# Designing a minibinder against a cupin domain-containing protein

The target was a cupin domain-containing protein from Gammaproteobacteria.

Target sequence: MKSLFWRFLAKLLARPSVADWIIKRAQRTPYDHLAIADGSRIIRLPHDTALWPGDSWYMRRWWFLRFGRLQIRVHHILLADIGRDMHDHPWQFRTFILRGGYLEAREQAGGVRRRMRLPGTTAAMHRGEFHRIAKVAPDGAWTLFVTWGQRQGWGFKSPAGAVIPHEEYGA

Starting binder sequence: DDDVPEEDAQMNLEAFLLYDALLKGMSIEEALEKASKYSKKNKKHLARIIEIFGGGAKDNPEIWRNVNLAREYLR

Here is the predicted structure of the unmutated complex.
């Protein structure tokens, strides 16, 4: 029942006119973007930063709506997490794919589940679940990223299974 | 969990793996033989994967030609 609602909403949001409007609306309200520096390190930069040669945007980000604990962002994912361990997030979240797409690897009991996240699909991730983006479409992936609840710490899961806080990862 | 029917999720993943194999040099004949196990459904999913991801092959003429041949066959 809830799944049918989410599936319907995901299809609606991926209609080209709807997706275009969401993306254009959100671009009025940018905030810090994520870049890859020195070939591996994720850093937060002002959205209008001119990147150094050799650096690249990993994810560009905009606000769409903020209402109490409900926060809705638009993300433009540009790069996969190649060479990186899986990670969790500081919130519970749901993502809707608007344009492009990516291959997700998600940790589950006994292994890794892979899913294509394509326009018209949606998925939720709870706090403490780990994933990484293995492949991204050439023009990136545009997503509507919905969070609710309190922010928590997050990190990367090492091959040995320990969770390394994101501030310490790669150090 | 995710909100994609399991059959559809599996077909999308298999379609991507076939597309990736085409990029790595699998012949169109071999890819379509593998896809024929799921015939019409796999063709639809593969065509969609090529639509979304296929632009990444534009800078390699041999791979791009093979991708376009697959697109025409799948129409």
């Amino acid at each position: 029942m809830k799944s049918l609602f989410w599936r319907f909403l995901a299809k609606l949001l991926a209609r080209p006119s709807v997706a275009d409007w969401i993306i254009k609306r959100a671009q009025r309200t940018p905030y810090d973007h994520l870049a890859i520096a020195d070939g591996s390190r994720i850093i937060r930069l002002p959205h209008d930063t001119a990147l150094w040669p050799g650096d690249s945007w990993y994810m560009r980000r905009w606000w769409f709506l903020r209402f109490g604990r409900l926060q809705i962002r638009v993300h433009h994912i540009l790069l996969a997490d190649i060479g990186r361990d899986m990670h969790d997030h500081p919130w519970q979240f749901r993502t809707f794919i608007l344009r492009g797409g990516y291959l997700e690897a998600r940790e589950q009991a006994g292994g890794v589940r892979r899913r294509m996240r394509l326009p018209g699909t949606t998925a939720a991730m709870h706090r403490g679940e780990f994933h990484r983006i293995a492949k991204v479409a050439p023009d990136g992936a545009w997503t509507l990223f919905v969070t609710w609840g309190q922010r928590q710490g997050w990190g990367f899961k090492s091959p040995a299974g320990a969770v390394i806080p994101h501030e310490e990862y790669g150090a | 969990d995710d909100d994609v029917p399991e059959e559809d999720a599996q077909m999308n993943l298999e379609a991507f793996l076939l597309y990736d194999a085409l990029l790595k040099g699998m012949s169109i004949e071999e890819a379509l033989e593998k896809a024929s196990k799921y015939s019409k459904k796999n063709k639809k999913h593969l065509a969609r994967i090529i639509e979304i991801f296929g632009g990444g092959a534009k800078d390699n003429p041999e791979i791009w030609r093979n991708v376009n041949l697959a697109r025409e066959y799948l129409r």

Every structure and binding outcome described here was computed, and none was measured.

## The N-terminal loop and the two contact helices

The first variant changed the binder's Asp3 to Gly, Leu13 to Phe, Leu17 to Lys and Arg48 to Met. In the starting design, which served as the baseline, Asp3 sat in the N-terminal loop, forming a salt bridge with target Arg94 and contacting target Ser3, Trp6, Arg7 and Thr122. On helix 1, Leu13 rested against target Arg114 and Leu17 grazed it, while Arg48 on helix 3 hydrogen-bonded to the backbone of target Pro119.

The combination was predicted to be strongly deleterious, and the binder could not be placed reliably. Glycine removes a charge and loosens the backbone, which may have unsettled the loop, but the other changes could also have contributed.

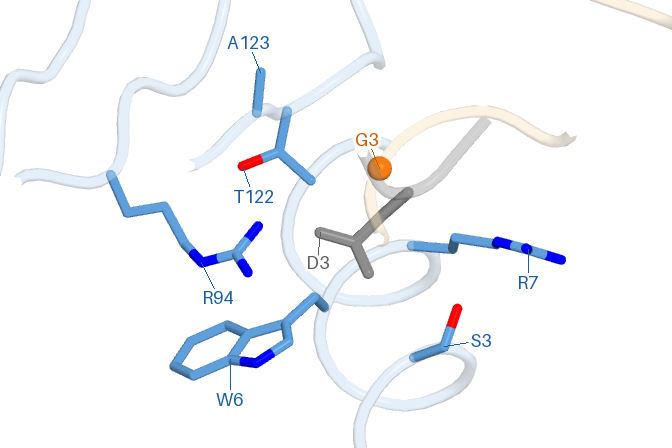
Binder Asp3 to Gly near target Ser3, Trp6, Arg7, Arg94 and Thr122, with the old side chain gray, the new residue orange and target residues blue. Only one of the repeated predictions is pictured each time, with dashes for its possible hydrogen bonds; the text goes by what most predictions agree on, which may be fewer bonds.

The next variant combined Glu6 to Asp, Leu13 to His, Phe16 to Glu and Arg48 to Ile. Glu6, in the loop, had formed a salt bridge with target Arg115, and Phe16, on helix 1, had lain against target Leu103, Met116 and Lys135. Leu13 and Arg48 had met target Arg114 and Pro119, respectively.

This variant underperformed badly in silico, with no dependable binding arrangement. Putting a carboxylate on the largely nonpolar patch beneath Phe16 was one plausible cost, though it was not tested separately.

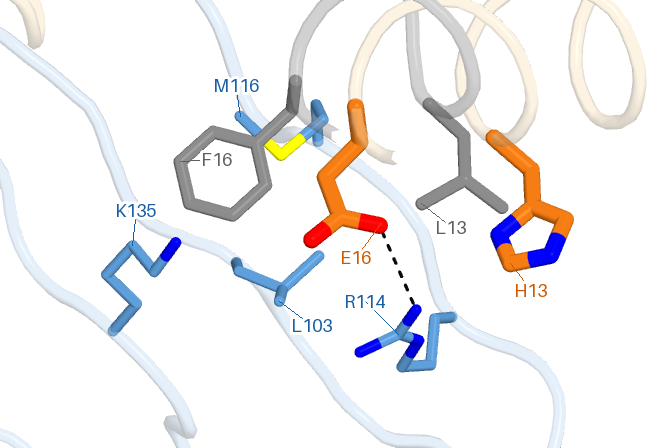
Binder Phe16 to Glu and Leu13 to His, with target Leu103, Arg114, Met116 and Lys135.

Asp2 to Glu, Asp3 to Glu, Ala9 to Val and Ile52 to Glu came next. Asp2 had paired with target Arg115 and Arg117, and Asp3 with target Arg94. Ala9 on helix 1 had touched target Arg115, while Ile52 on helix 3 had covered target Gly100, Leu118 and Pro119.

The predicted effect was again strongly deleterious, and the binder's position became uncertain. The loop changes kept their charge but altered its reach, valine added bulk, and Glu52 brought charge to a nonpolar surface. Any of these might have mattered.

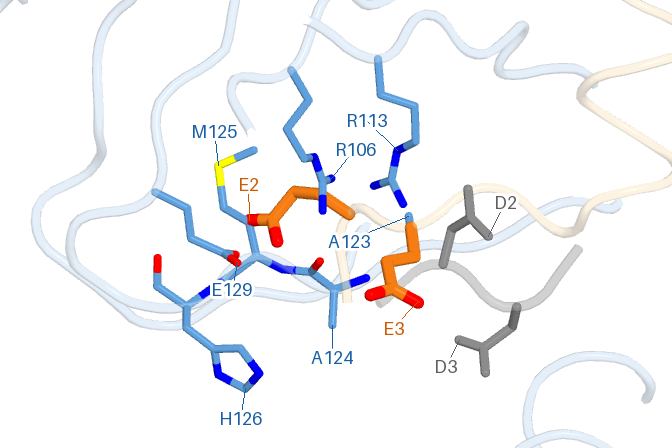
Binder Asp3 to Glu and Asp2 to Glu, overlaid on the baseline pose, with target residues including Arg106, Arg113, Ala124 and His126.

## The helices around target Met116 and Leu118

Phe16 to Leu was tried alone, replacing the ring that lay on target Leu103, Met116 and Lys135. The variant underperformed the baseline by a wide margin in silico.

Leucine reached the same target residues, and binder Asp20 gained a salt bridge with target Lys135. Among other shifts, binder Asn12 lost target Leu118 and binder Asp3 lost target Ser3 and Trp6. A broad aromatic face probably filled this patch better than a smaller, branched side chain. Keeping the same neighbors did not guarantee the same fit.

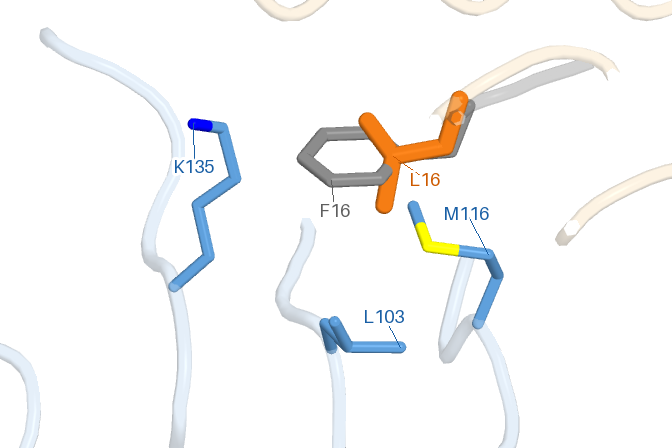
Binder Phe16 to Leu beside target Leu103, Met116 and Lys135.

Arg48 to His replaced the helix 3 residue that had hydrogen-bonded to the backbone of target Pro119. This change was predicted to be beneficial, and the variant became the baseline.

His48 only brushed target Leu118 and Pro119, and binder Asp3 lost its hydrogen bond to target Ser3, so the contacts did not explain the gain. Possibly a long, positively charged side chain had been costly near this arginine-rich face of the target.

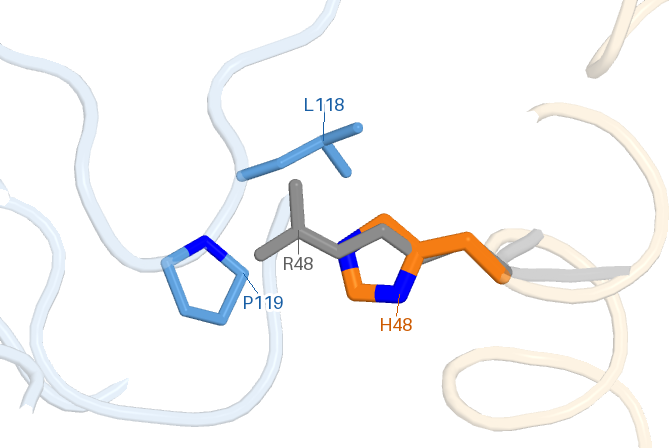
Binder Arg48 to His beside target Leu118 and Pro119.

With His48 carried forward, the following variant changed Asn12 to Lys on helix 1, where asparagine had nestled against target Met116 and Leu118. It underperformed severely in silico and gave no trustworthy pose. An added positive charge may have been unwelcome in this sequence background, but there were no reliable contacts against which to check that idea.

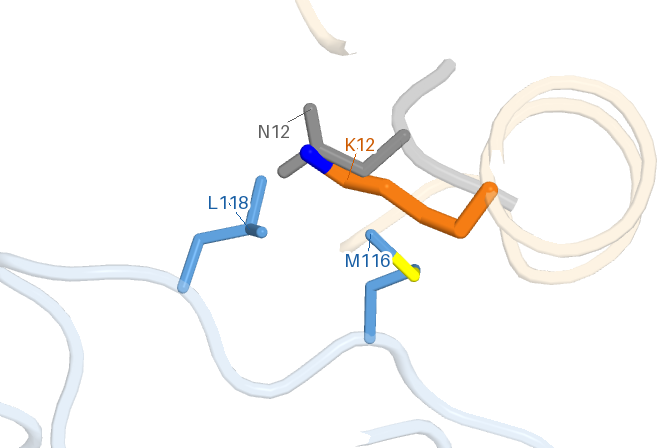
Binder Asn12 to Lys with target Met116 and Leu118.

## Asp3 in the loop and the face of helix 3

Asp1 to Glu, Asp3 to Ala, Phe53 to Tyr and Gly56 to Ala were made together. Asp1 had shared a backbone hydrogen bond with target Ala124, and Asp3 had engaged target Trp6, Arg7, Arg94 and Thr122. On helix 3, Phe53 had sat against target Tyr102, Met116, Val136 and Ala137, with Gly56 just reaching target Pro138.

The set was predicted to be highly deleterious, leaving the complex poorly defined. Losing the Asp3 salt bridge or pushing a hydroxyl into the Phe53 site could each have been responsible.

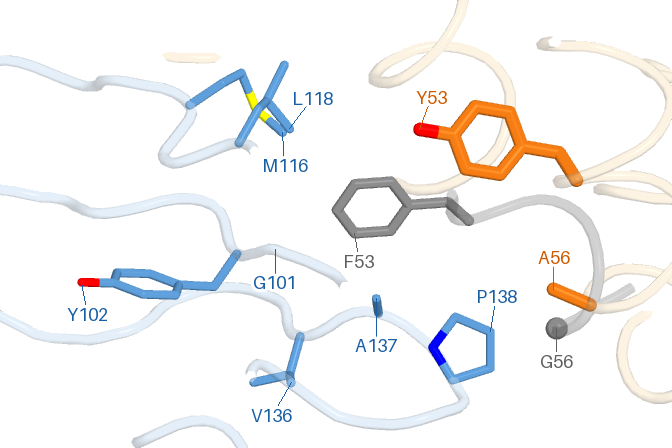
Binder Phe53 to Tyr and Gly56 to Ala, overlaid on the baseline pose, near target Tyr102, Met116, Val136, Ala137 and Pro138.

Asp3 to Gln altered only the loop residue that paired with target Arg94 and touched target Trp6, Arg7 and Thr122. In silico, the variant greatly underperformed the baseline.

Glutamine hydrogen-bonded to target Ser3, stayed against target Trp6 and Thr122, and made a backbone hydrogen bond with the latter. The salt bridge was gone, however, suggesting that neutral polar contacts could not replace the charge pair.

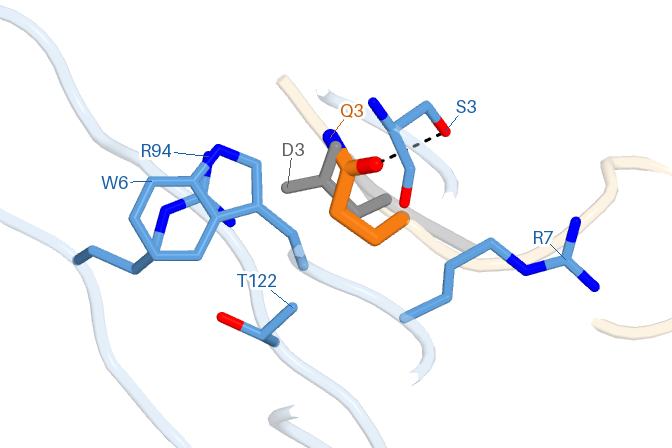
Binder Asp3 to Gln among target Ser3, Trp6, Arg7, Arg94 and Thr122.

His48 to Tyr put a larger ring where histidine had skimmed target Leu118 and Pro119. The change was predicted to be deleterious, so His48 stayed.

Tyrosine settled against target Leu118, and binder Asp3 regained its hydrogen bond to target Ser3. These added contacts did not account for the decline. A compact residue may simply have suited this position better than either arginine or tyrosine.

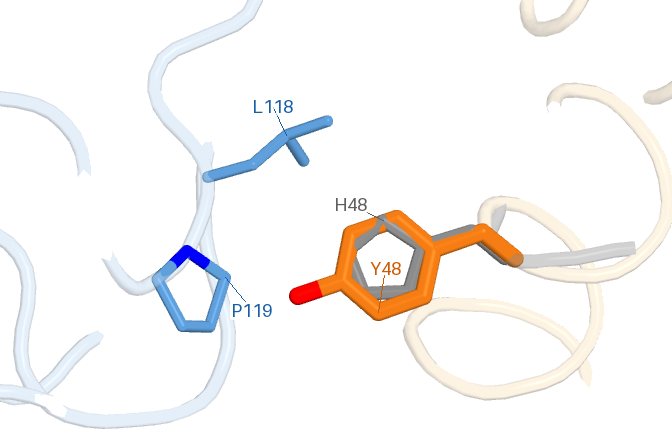
Binder His48 to Tyr next to target Leu118 and Pro119.

Asp3 to Ser shortened the side chain that had bridged to target Arg94 and lain by target Trp6 and Thr122. Its predicted effect was strongly deleterious.

The serine made hydrogen bonds with target Arg7 and Thr122, and binder Ile52 picked up target Leu118. Yet a longer and a shorter neutral residue had now both fallen well short of aspartate, strengthening the inference that negative charge mattered here.

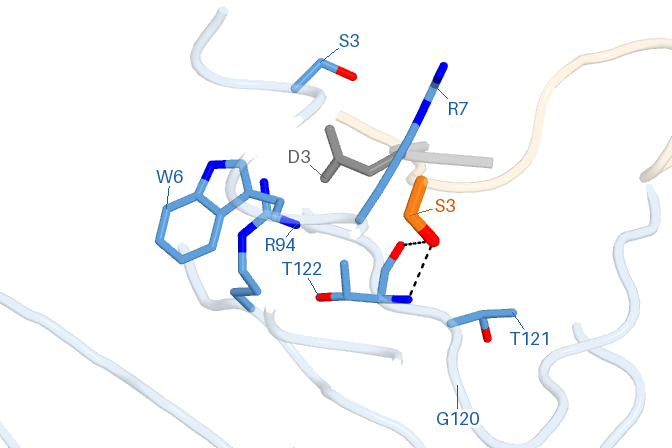
Binder Asp3 to Ser, with target residues including Trp6, Arg7, Arg94 and Thr122.

## Helix packing and the loop's proline

Another variant carried Asn12 to Asp, Lys24 to Asn, Tyr38 to Phe and His48 to Lys. Asn12 had contacted target Met116 and Leu118, and His48 had lightly touched target Leu118 and Pro119. Neither Lys24 on helix 1 nor Tyr38 in a loop had a consistent target partner.

The variant underperformed in silico. Asp12 kept the same neighbors, Lys48 and Ile52 both met target Leu118, and binder Asp20 formed a salt bridge with target Lys135. The contacts offered no clear explanation, although restoring positive charge at binder position 48 might have undone the earlier benefit.

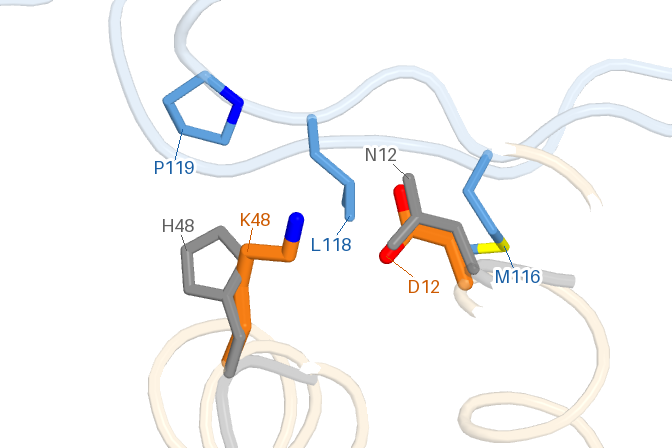
Binder Asn12 to Asp and His48 to Lys, with target Met116, Leu118 and Pro119.

Ala9 to Lys, Phe16 to Ile, Leu17 to Phe and Ile52 to Phe reshaped both contact helices. Ala9 had rested on target Arg115, Phe16 on target Leu103, Met116 and Lys135, and Ile52 on target Gly100 and Pro119. Leu17 had only just reached target Arg114.

Together these were predicted to be severely deleterious, and no convincing complex emerged. Losing the Phe16 ring was a reasonable suspect given the leucine result, but lysine beside a target arginine, or crowding at binder position 52, could have added to it.

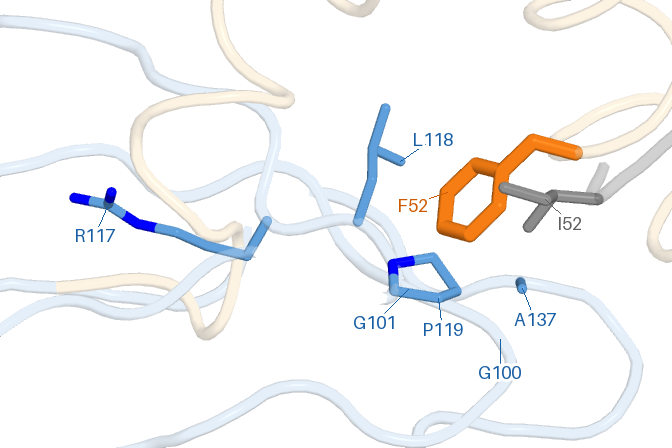
Binder Ile52 to Phe, overlaid on the baseline pose, near target Gly100, Gly101, Leu118 and Pro119.

Pro5 to Tyr changed a loop residue that leaned on target Arg7. The resulting design underperformed heavily in silico. Tyrosine kept that contact and binder Ile52 gained target Leu118, but binder Phe16 lost target Leu103. Because proline restricts the backbone, its main role may have been to hold the loop in shape.

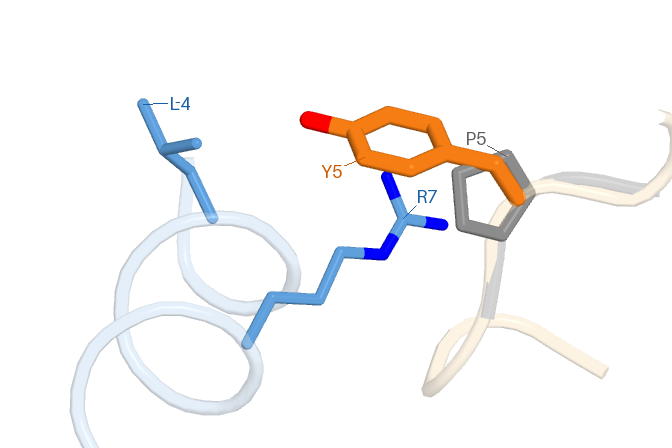
Binder Pro5 to Tyr with target Leu4 and Arg7.

## The helical bundle and its contacts with target Met116

The next variant combined Asn12 to Lys, Tyr19 to Leu, Ala31 to Phe and Asn42 to Asp. Asn12 had lain against target Met116 and Leu118. The other three residues, on helices 1, 2 and 3 respectively, had made no lasting contact with the target.

This variant outperformed the baseline in silico, and all four changes were carried forward. Lys12 contacted target Met116, and the loop rearranged: binder Val4 gained target Trp6 and Arg7, while Asp3 gave those up and hydrogen-bonded to the backbone of target Ala124, which binder Asp1 released.

Asn12 to Lys alone had been strongly deleterious in the predictions, so its effect evidently depended on the accompanying changes. Asp42 may have offset the added charge, or Leu19 and Phe31 may have adjusted the bundle. No single change could be given the credit.

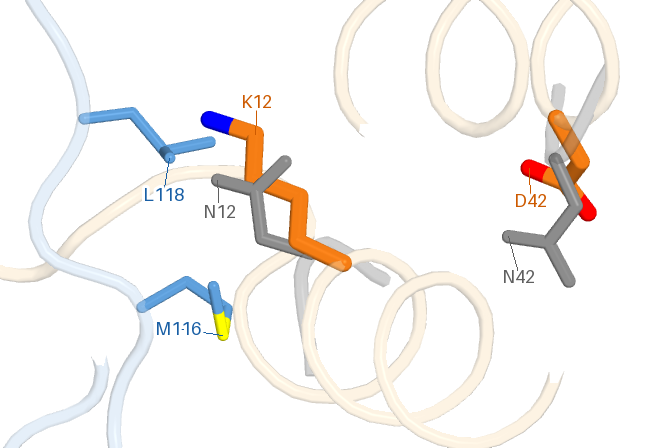
Binder Asn12 to Lys and Asn42 to Asp, with target Met116 and Leu118.

In the new baseline, Phe53 to Leu replaced a ring surrounded by target Gly101, Tyr102, Met116, Leu118, Val136 and Ala137. The change was predicted to be highly deleterious, and the binder no longer had a well-defined place on the target. Leucine remained hydrophobic, so the size and flat shape of phenylalanine were probably what this site required.

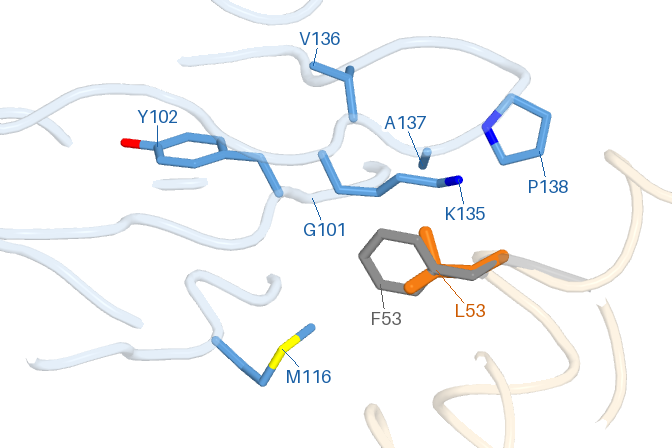
Binder Phe53 to Leu, overlaid on the baseline pose, near target Gly101, Tyr102, Met116, Val136 and Ala137.

## The loop beside the target's N-terminal helix

Glu7 to Tyr altered a binder loop residue that had only glancing contact with target Arg7. The variant underperformed in silico.

Tyrosine found no stable partner. Binder Val4 lost target Trp6 and Arg7, Asp3 exchanged its bond to target Ala124 for contacts with target Arg7 and Thr122, and Glu6 formed a salt bridge with target Arg115. The glutamate may have helped indirectly, through its charge or its influence on loop shape.

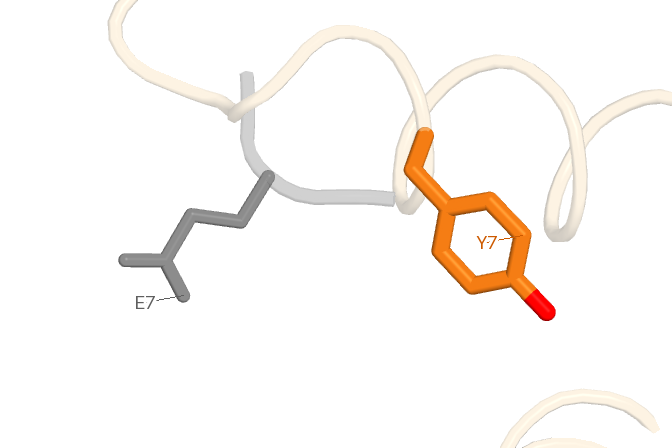
Binder Glu7 to Tyr, with the old binder overlaid on the new pose and no target residue near enough to draw.

Asp1 to Ser, Val4 to Asp, Lys12 to Val and Gly55 to Leu were then combined. Val4 had been tucked against target Ser3, Trp6, Arg7 and Thr122, and Lys12 against target Met116. Asp1 had grazed target Arg113, as Gly55 on helix 3 had target Pro138.

The prediction was strongly deleterious, with no reliable binding mode, and the baseline stood. Burying a charge in place of Val4 may have been costly even on this basic surface, though the other changes could not be excluded.

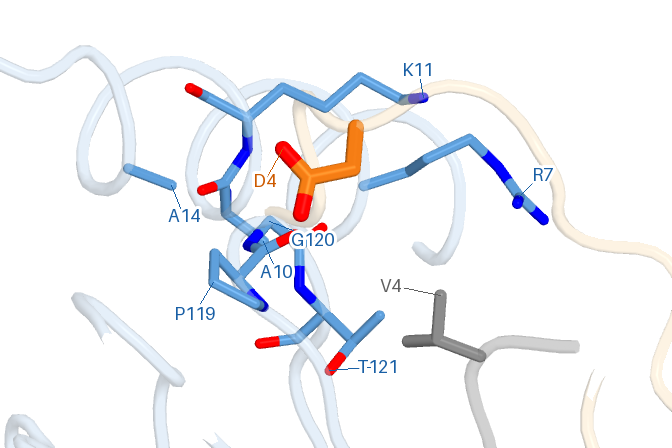
Binder Val4 to Asp, overlaid on the baseline pose, with target residues including Arg7, Lys11, Pro119 and Thr121.

## The whole interface

The best design carried Asn12 to Lys, Tyr19 to Leu, Ala31 to Phe, Asn42 to Asp and Arg48 to His. It far outperformed the starting design in silico, and its interface was predicted with confidence.

Final binder sequence: DDDVPEEDAQMKLEAFLLLDALLKGMSIEEFLEKASKYSKKDKKHLAHIIEIFGGGAKDNPEIWRNVNLAREYLR

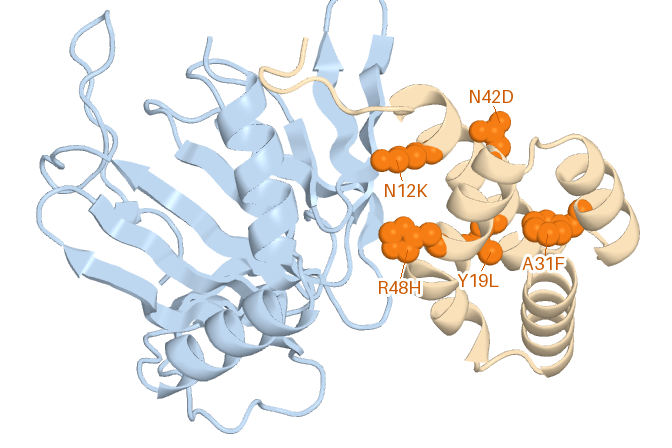
The final complex, with the target pale blue, the binder pale orange and side chains that differ from the start shown as orange spheres.

The predictions favored a binder that joined an acidic loop to a hydrophobic helical face. In the loop, Asp3 paired with target Arg94, and Asp2 with target Arg113, Arg115 and Arg117. Val4 supplied nonpolar contact near target Trp6, and Pro5 probably set the backbone's shape. On the helices, phenylalanine was favored at position 16, over target Leu103, Met116 and Lys135, and at position 53, among target Tyr102, Met116 and Val136. Binder Ala9, Leu13, Ile49 and Ile52 completed the nonpolar face, though none was tested alone. Compact histidine was preferred at position 48, while lysine at position 12 was favored only alongside changes away from the interface.

The predictions argued against neutralizing Asp3, replacing Pro5 or Glu7 with tyrosine, or reducing either interface phenylalanine to leucine. Less directly, they discouraged acidic residues at the nonpolar binder positions 4, 16 and 52. They favored preserving the charge pairs and aromatic fit over simply adding contacts.